Nanobody substitutions against a bacterial ArsR-type protein

The target is a bacterial HTH arsR-type domain-containing protein: MNKGNAILTPDAKELDALSELHKALGDYTRIRILWLLMKREWCVSELAGEMKMTESAISHQLRILRSARLVIGHKAGKNVFYSLTDEHVRWILEKTYDHISEQ

The starting nanobody is: QVQLVESGGGLVQPGGSLRLSCAASGFNLRLYNMYWVRQPPGKGLEWVSGIEAFEGTTIYADSVEGRFTIIRDNDKKMVYLQMTSLKTEDTAVYYCAKGYLRYDGIYLDYEGQGTQVTVSS

The predicted pose of the binder on its target:
Amino acid sequence: MNKGNAILTPDAKELDALSELHKALGDYTRIRILWLLMKREWCVSELAGEMKMTESAISHQLRILRSARLVIGHKAGKNVFYSLTDEHVRWILEKTYDHISEQ
Amino acid sequence: QVQLVESGGGLVQPGGSLRLSCAASGFNLRLYNMYWVRQPPGKGLEWVSGIEAFEGTTIYADSVEGRFTIIRDNDKKMVYLQMTSLKTEDTAVYYCAKGYLRYDGIYLDYEGQGTQVTVSS
């Protein structure tokens, strides 16, 4: 007996990580934040103003995004500014946008 | 693999006009801020113009406002810089760039090889 028709996919740990990433992406508010970060860096107060939300609500969303490694923060003076983690995140946003835009 | 190729530079007299072109490939041009920057002889890079993603706002350095126009054509995957009323101080290598705005200025992800503009009598 052989392994026959096994189909190779990411392992269970990898599937869990992919699932958590997509859950973080699957929110209207978080998607809005990510697309703002495509254009520039933002601190919490700026995002709150732009999105008409409280700083507490923005900070909560940023913690979720950071936990999924979609954003990173860095200190500049008294503020923390956020950006997209890397080019892979930009590619995810771009390719999903391209997908919904029809040929 | 992002690729930006500038063209359209040349020698022109003061008061003249040129149109610079930037052919973009390897990314969806509509989704990114695009910039023109320049390097005058013996000086560092200076910002010239930008256009925001999604056919957003255009912005210009004070020294070129009213004389230069940035244009994006998403269908042809081109960015242009229409320059008029050129002055000798506009002499520089002009670069097209893809980037985004940081809290302290513009960050450039990728730049082309540049095109030379020379303005002299």

The site combines helical target residues, including W35, M38, K39, E87, R90, E94, Y97 and D98, with loop residues R40 and E41 and strand residues A76 and F81. The nanobody's first two binding loops, CDR1 and CDR2, meet the helices, while CDR3 runs along target K39 to E41 and reaches the strands.

Numbering is sequential along each chain rather than by an antibody scheme, and residues below belong to the nanobody unless marked as the target's. All structures and outcomes are computed rather than measured, so real binding may differ. Each variant is made from and compared with the current lead, initially the starting nanobody.

What does L101H do in CDR3?

Result: It is expected to reduce affinity and is not kept. L101 lies against target R40 while its backbone hydrogen-bonds to the backbone of target K39 and E41. With histidine, the nanobody cannot be placed reliably, so the contacts offer no explanation.

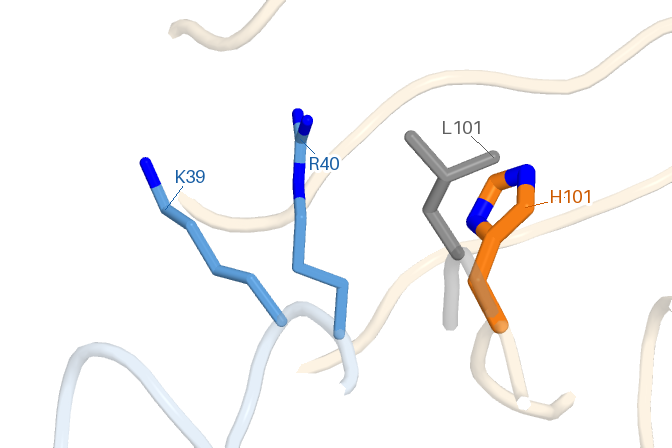
L101H near target K39 and R40, with the old side chain gray, the new one orange and target residues blue. Here and below, any dashes link polar atoms that lie close in one sampled model; the text counts only contacts that most of the models share.

How does R102T, one position along, fare?

Result: This substitution is expected to enhance affinity, and the variant becomes the current lead. Arginine forms a salt bridge with target E41, which threonine gives up while staying in contact. A compact side chain may suit this spot more than a complementary charge does.

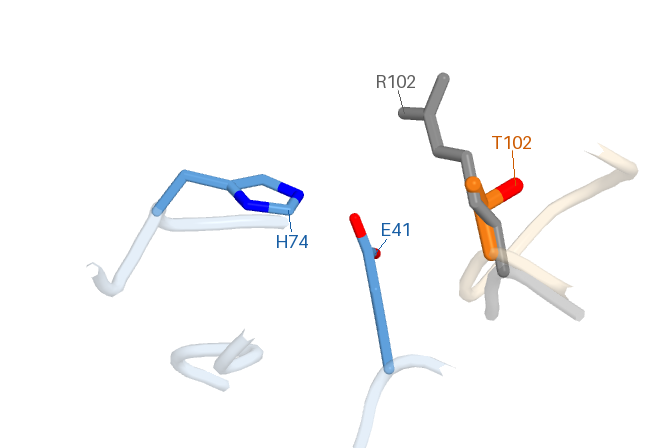
R102T beside target E41 and H74.

What happens with N28P in CDR1?

Result: A large reduction in affinity is expected, and the lead stands. N28 hydrogen-bonds to target D98 and, through its backbone, to target E94. The variant has no dependable pose, but proline lacks a backbone NH and restricts loop shape, either of which could disrupt these bonds.

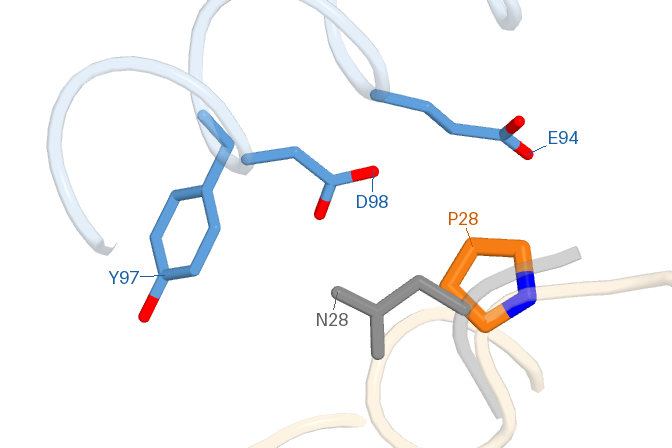
N28P with target E94, Y97 and D98.

What is the effect of Y103R in CDR3?

Result: It is expected to reduce affinity sharply, so tyrosine stays. In the current lead, Y103 rests against target H74, A76 and F81 and makes a backbone hydrogen bond to target E41. The variant's placement is uncertain, though a flexible, charged chain is plausibly a poor replacement for a ring on this largely nonpolar patch.

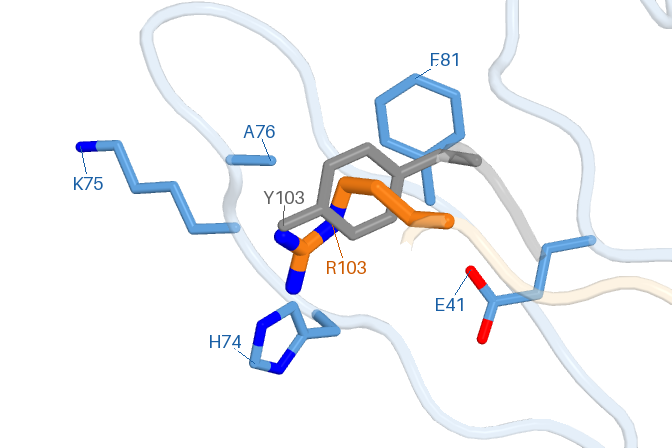
Y103R among target E41, H74, A76 and F81.

What does L101H do now that its neighbor is T102?

Result: Here it is expected to enhance affinity, and it joins R102T in the current lead. Histidine keeps leucine's backbone bonds to target K39 and E41 and its contact with target R40, so the contacts do not explain the gain. The same substitution is unfavorable beside R102, which suggests that the two positions need to be judged together.

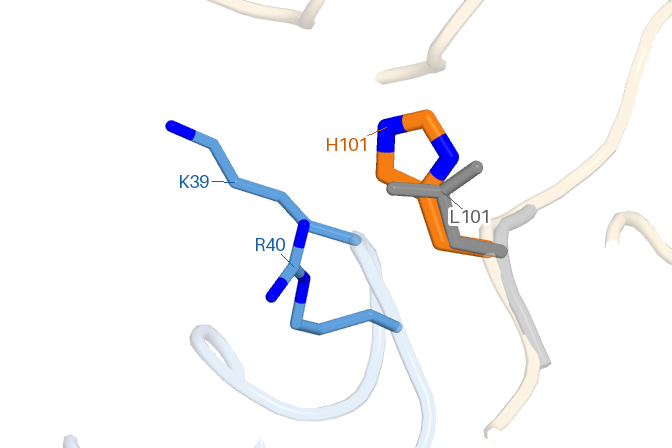
L101H beside target K39 and R40.

How does F54Y in CDR2 compare?

Result: Predicted affinity falls steeply, and the substitution is dropped. F54 sits against the rings of target W35 and Y97. Tyrosine adds only a hydroxyl, yet no trustworthy pose emerges, perhaps because that polar group is hard to accommodate here.

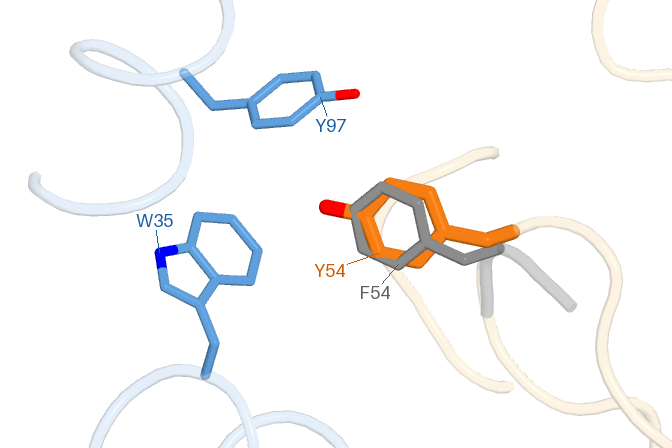
F54Y overlaid on the earlier design's pose, with target W35 and Y97.

What about F27Y/L31H/Y32F/D109R, spanning CDR1 and CDR3?

Result: The set is expected to reduce affinity greatly and is discarded. F27 only grazes target E94, but L31 contacts target W35, E94 and Y97, and Y32 hydrogen-bonds to target E94. Making position 31 polar and removing the hydroxyl at 32 may outweigh any relief of repulsion between D109 and target E87. With the variant's pose unresolved, no single cause can be assigned.

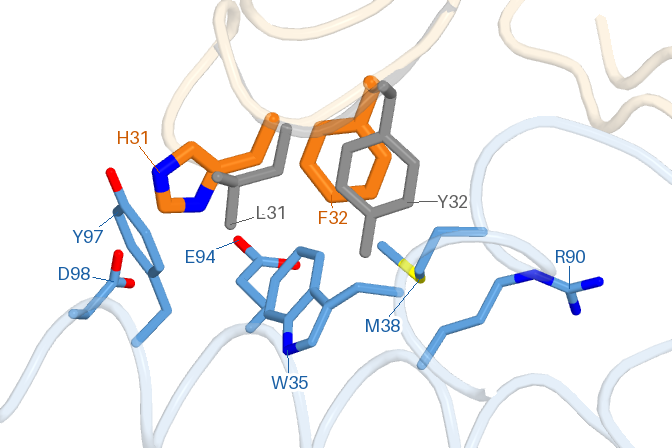
L31H/Y32F overlaid on the earlier design's pose, near target W35, M38, E94 and Y97.

What does F54I do in CDR2?

Result: Much lower affinity is expected, so F54 remains. Isoleucine loses the contacts with target W35 and Y97 and finds no lasting replacement. Hydrophobicity alone seems insufficient, and the reach and flat face of phenylalanine probably matter.

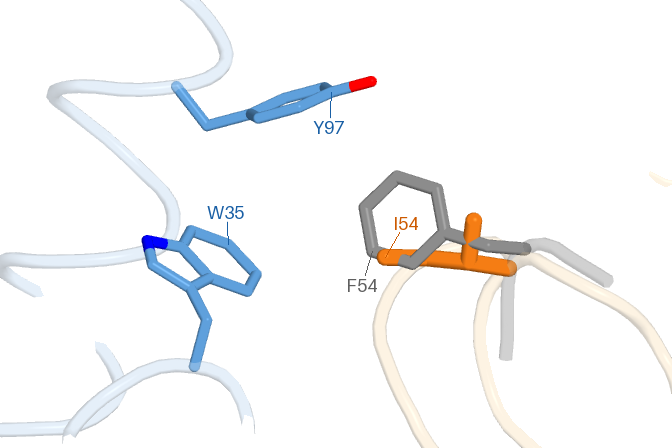
F54I with target W35 and Y97.

How does T58K/H101L/T102G/Y103R, at the edge of CDR2 and in CDR3, fare?

Result: This variant is expected to reduce affinity substantially and is set aside. T58 has no stable contact with the target, whereas residues 101 to 103 span target K39 to E41 and the strand patch. The new binding arrangement is uncertain. Y103R is unfavorable alone and may contribute, but the other substitutions could too.

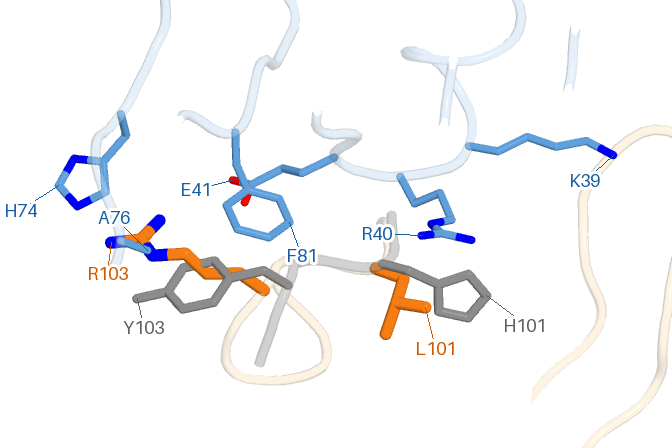
H101L/Y103R near target K39, R40, E41, A76 and F81.

What follows from T102K in CDR3?

Result: Expected affinity drops a long way, and threonine is retained. Lysine still touches target E41, without a salt bridge. Y100 even gains contact with target M38 and hydrogen bonds to the backbone of target L37 and R40, so the contacts do not account for the loss. Together with the arginine comparison, this suggests that long, positive side chains suit position 102 poorly.

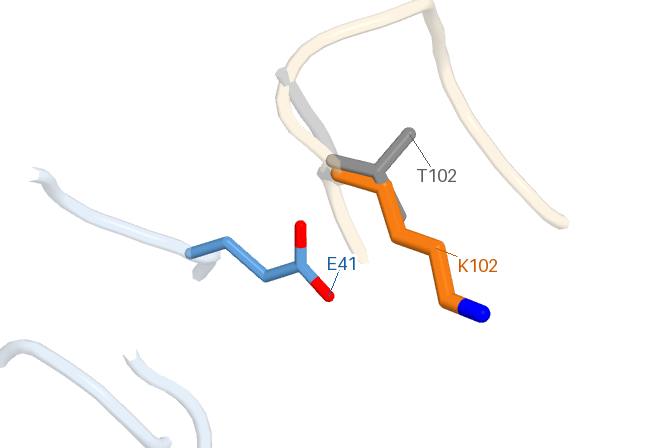
T102K beside target E41.

What happens with E52L/A53G/F54L/H101E across CDR2 and CDR3?

Result: Together they are expected to reduce affinity severely, and none is kept. E52 and A53 only brush target K39, while F54 engages target W35 and Y97, and H101 lies along target K39 to E41. No reliable complex is predicted. Losing the ring at 54 is one plausible cause, though it is not isolated here.

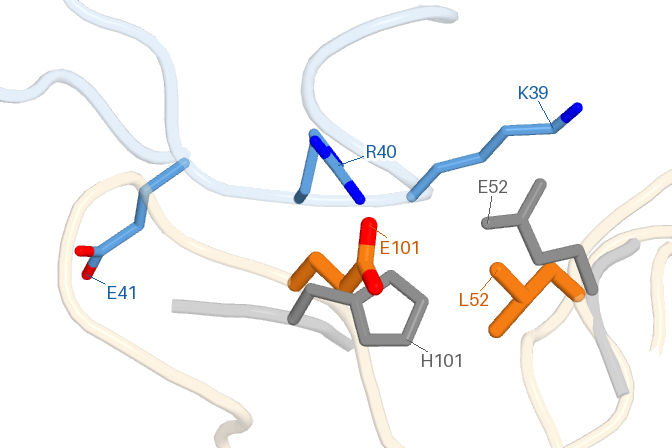
E52L/H101E overlaid on the earlier design's pose, with target K39, R40 and E41.

What does F27Y/E52D/F54L/H101G do across all three loops?

Result: A large loss of affinity is predicted, leaving the lead unchanged. Position 27 stays peripheral, and D52 gains a salt bridge to target K39. However, L54 touches target W35 without reaching target Y97, and G101 keeps the backbone bonds but has no side chain to lay against target R40. The lost packing may outweigh the new charge pair.

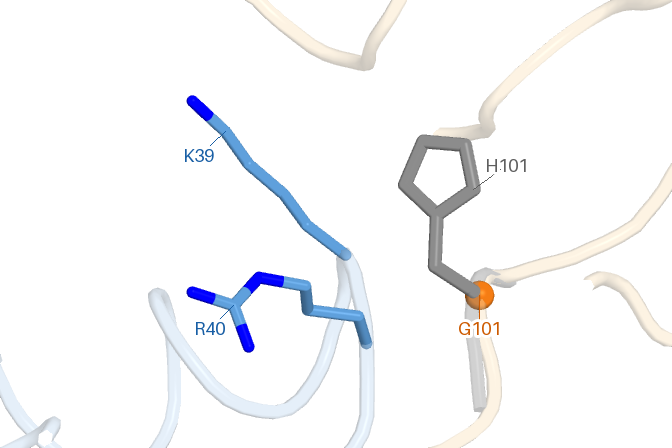
H101G beside target K39 and R40.

How does L31W/A53L/Y100K/T102S, also spread over the three loops, compare?

Result: It is expected to reduce affinity markedly and is not carried forward. In the lead, L31 nestles against the target helices, A53 skims target K39, Y100 contacts target R40 and R90, and T102 meets target E41. The variant cannot be positioned with confidence. Extra bulk at 31 and 53, or lysine near the target's arginines, might be responsible.

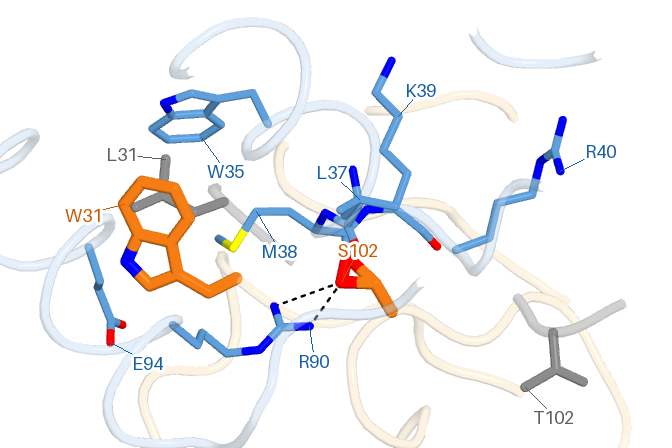
L31W/T102S with target residues including W35, M38, R40 and E94.

What about L31F/T58K/Y100F/H101G, in CDR1, the edge of CDR2 and CDR3?

Result: Affinity is expected to be far lower, so the lead holds. F31 adds contact with target M38, and position 58 remains disengaged. F100 loses target R40 and only skims target R90, while G101 also loses target R40. Elsewhere, N28 loses its backbone bond and packing with target E94, and Y32 parts from target M38, suggesting a broadly disturbed fit.

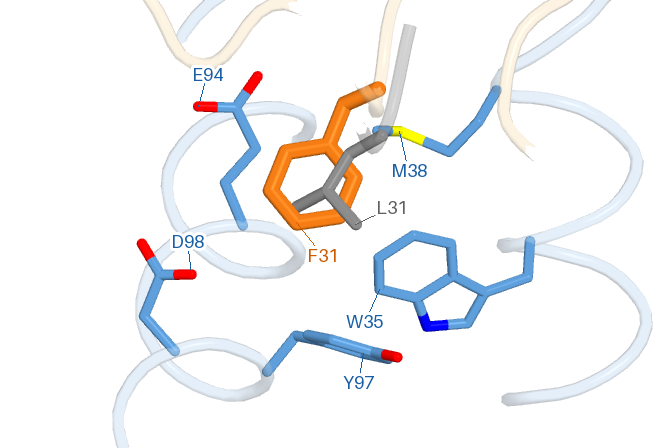
L31F among target W35, M38, E94, Y97 and D98.

What does H101E do by itself in CDR3?

Result: It is expected to reduce affinity, and histidine stays. Glutamate preserves the backbone bonds to target K39 and E41 and the contact with target R40, but forms no salt bridge. These unchanged contacts leave the decline unexplained, although repulsion from target E41 is possible.

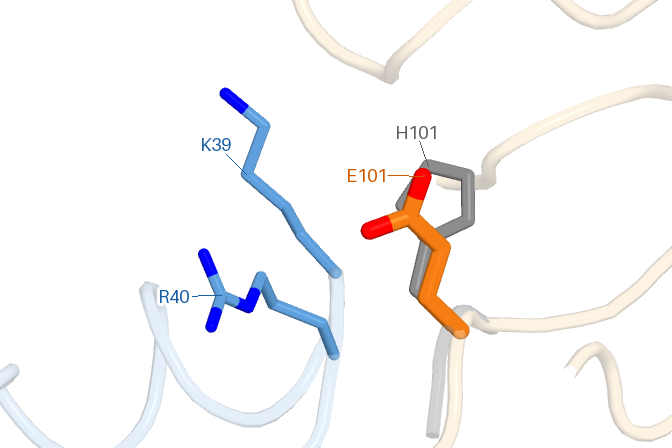
H101E beside target K39 and R40.

How does Y103R fare with H101 in place?

Result: Again it is expected to reduce affinity strongly and is dropped. Arginine reaches target A76 and F81, but the contact with target H74 and the backbone bond to target E41 disappear. A poor outcome in both backgrounds supports a preference for an aromatic ring on the strand patch.

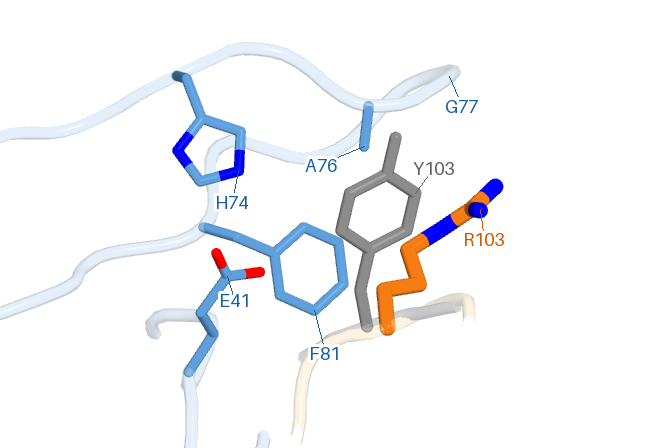
Y103R near target E41, H74, A76 and F81.

What happens with L31Y/E55Y/Y100M/Y103L, which alters every loop?

Result: Predicted affinity is greatly reduced, and the lead is retained. E55 makes only glancing contact with target K39, but L31 sits against the target helices, Y100 against target R40 and R90, and Y103 against the strands. The variant's pose is unreliable. Crowding at 31 and the removal of rings from CDR3 are possible causes that cannot be separated.

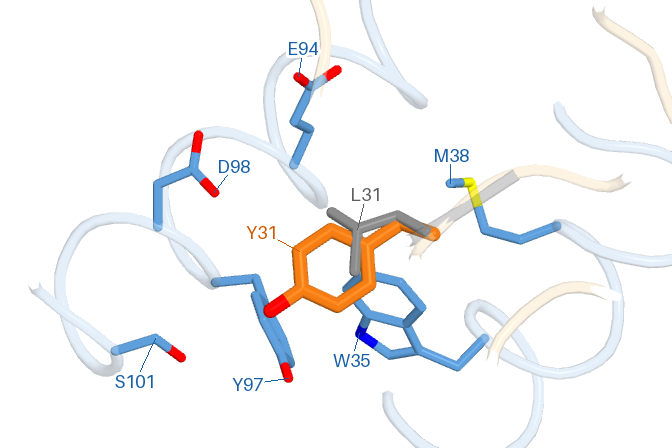
L31Y overlaid on the earlier design's pose, near target W35, M38, E94 and Y97.

What does Y100W/D104N/Y107R/L108I do within CDR3?

Result: The combination is expected to enhance affinity and becomes the current lead. W100 keeps contact with target R40 and R90 and adds target K39, plausibly because its broader ring suits these long, positive side chains. Positions 104, 107 and 108 make no persistent target contact before or after, but could influence loop shape. Y110 gains contact with target E87, while Y103 loses target H74. The credit belongs to the set as a whole.

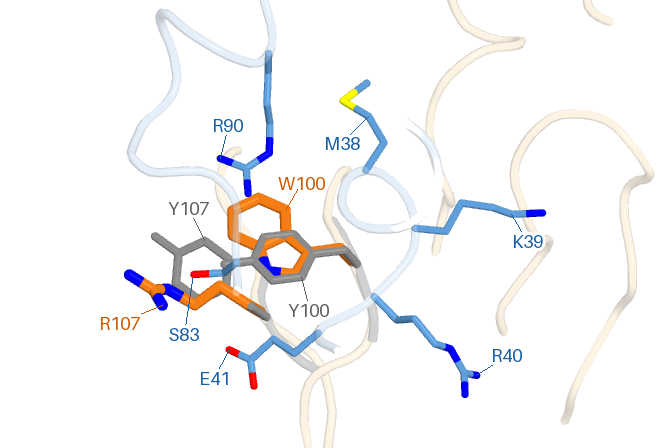
Y100W/Y107R with target residues including K39, R40 and R90.

The best design overall carries Y100W/L101H/R102T/D104N/Y107R/L108I. Its interface is predicted with confidence, and its expected affinity is far above that of the start.

Its sequence is: QVQLVESGGGLVQPGGSLRLSCAASGFNLRLYNMYWVRQPPGKGLEWVSGIEAFEGTTIYADSVEGRFTIIRDNDKKMVYLQMTSLKTEDTAVYYCAKGWHTYNGIRIDYEGQGTQVTVSS

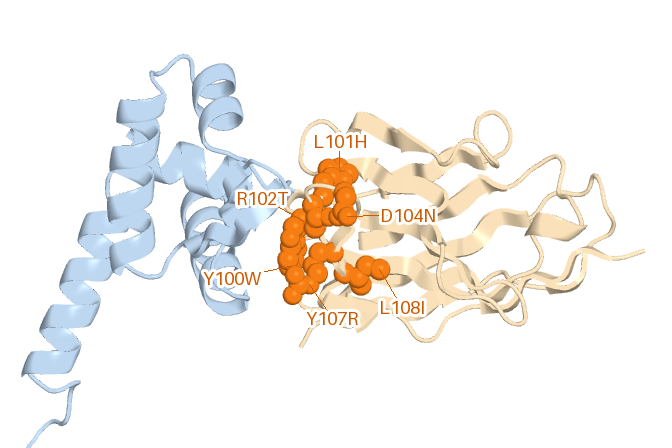
The whole final complex, with the target pale blue, the nanobody pale orange and side chains that differ from the start as orange spheres.

Against the target helices, the predictions favor keeping L31 and F54 as hydrophobic partners for target W35 and Y97, with N28, R30 and Y32 supplying hydrogen bonds to target E94, Y97 and D98. In the final model, N33 bonds to the backbone of target K39, whose charge is paired with E52 and E55.

In CDR3, they favor a broad aromatic side chain at 100 against target K39, R40 and R90, although tryptophan is tested only in combination. They also favor histidine at 101 when threonine follows it, with the backbone paired to target K39 and E41, and tyrosine at 103 on target A76 and F81. They argue against proline at 28, tyrosine or isoleucine at 54, glutamate at 101, lysine or arginine at 102, and arginine at 103. On this charged surface, an opposite charge alone is not enough to raise predicted affinity.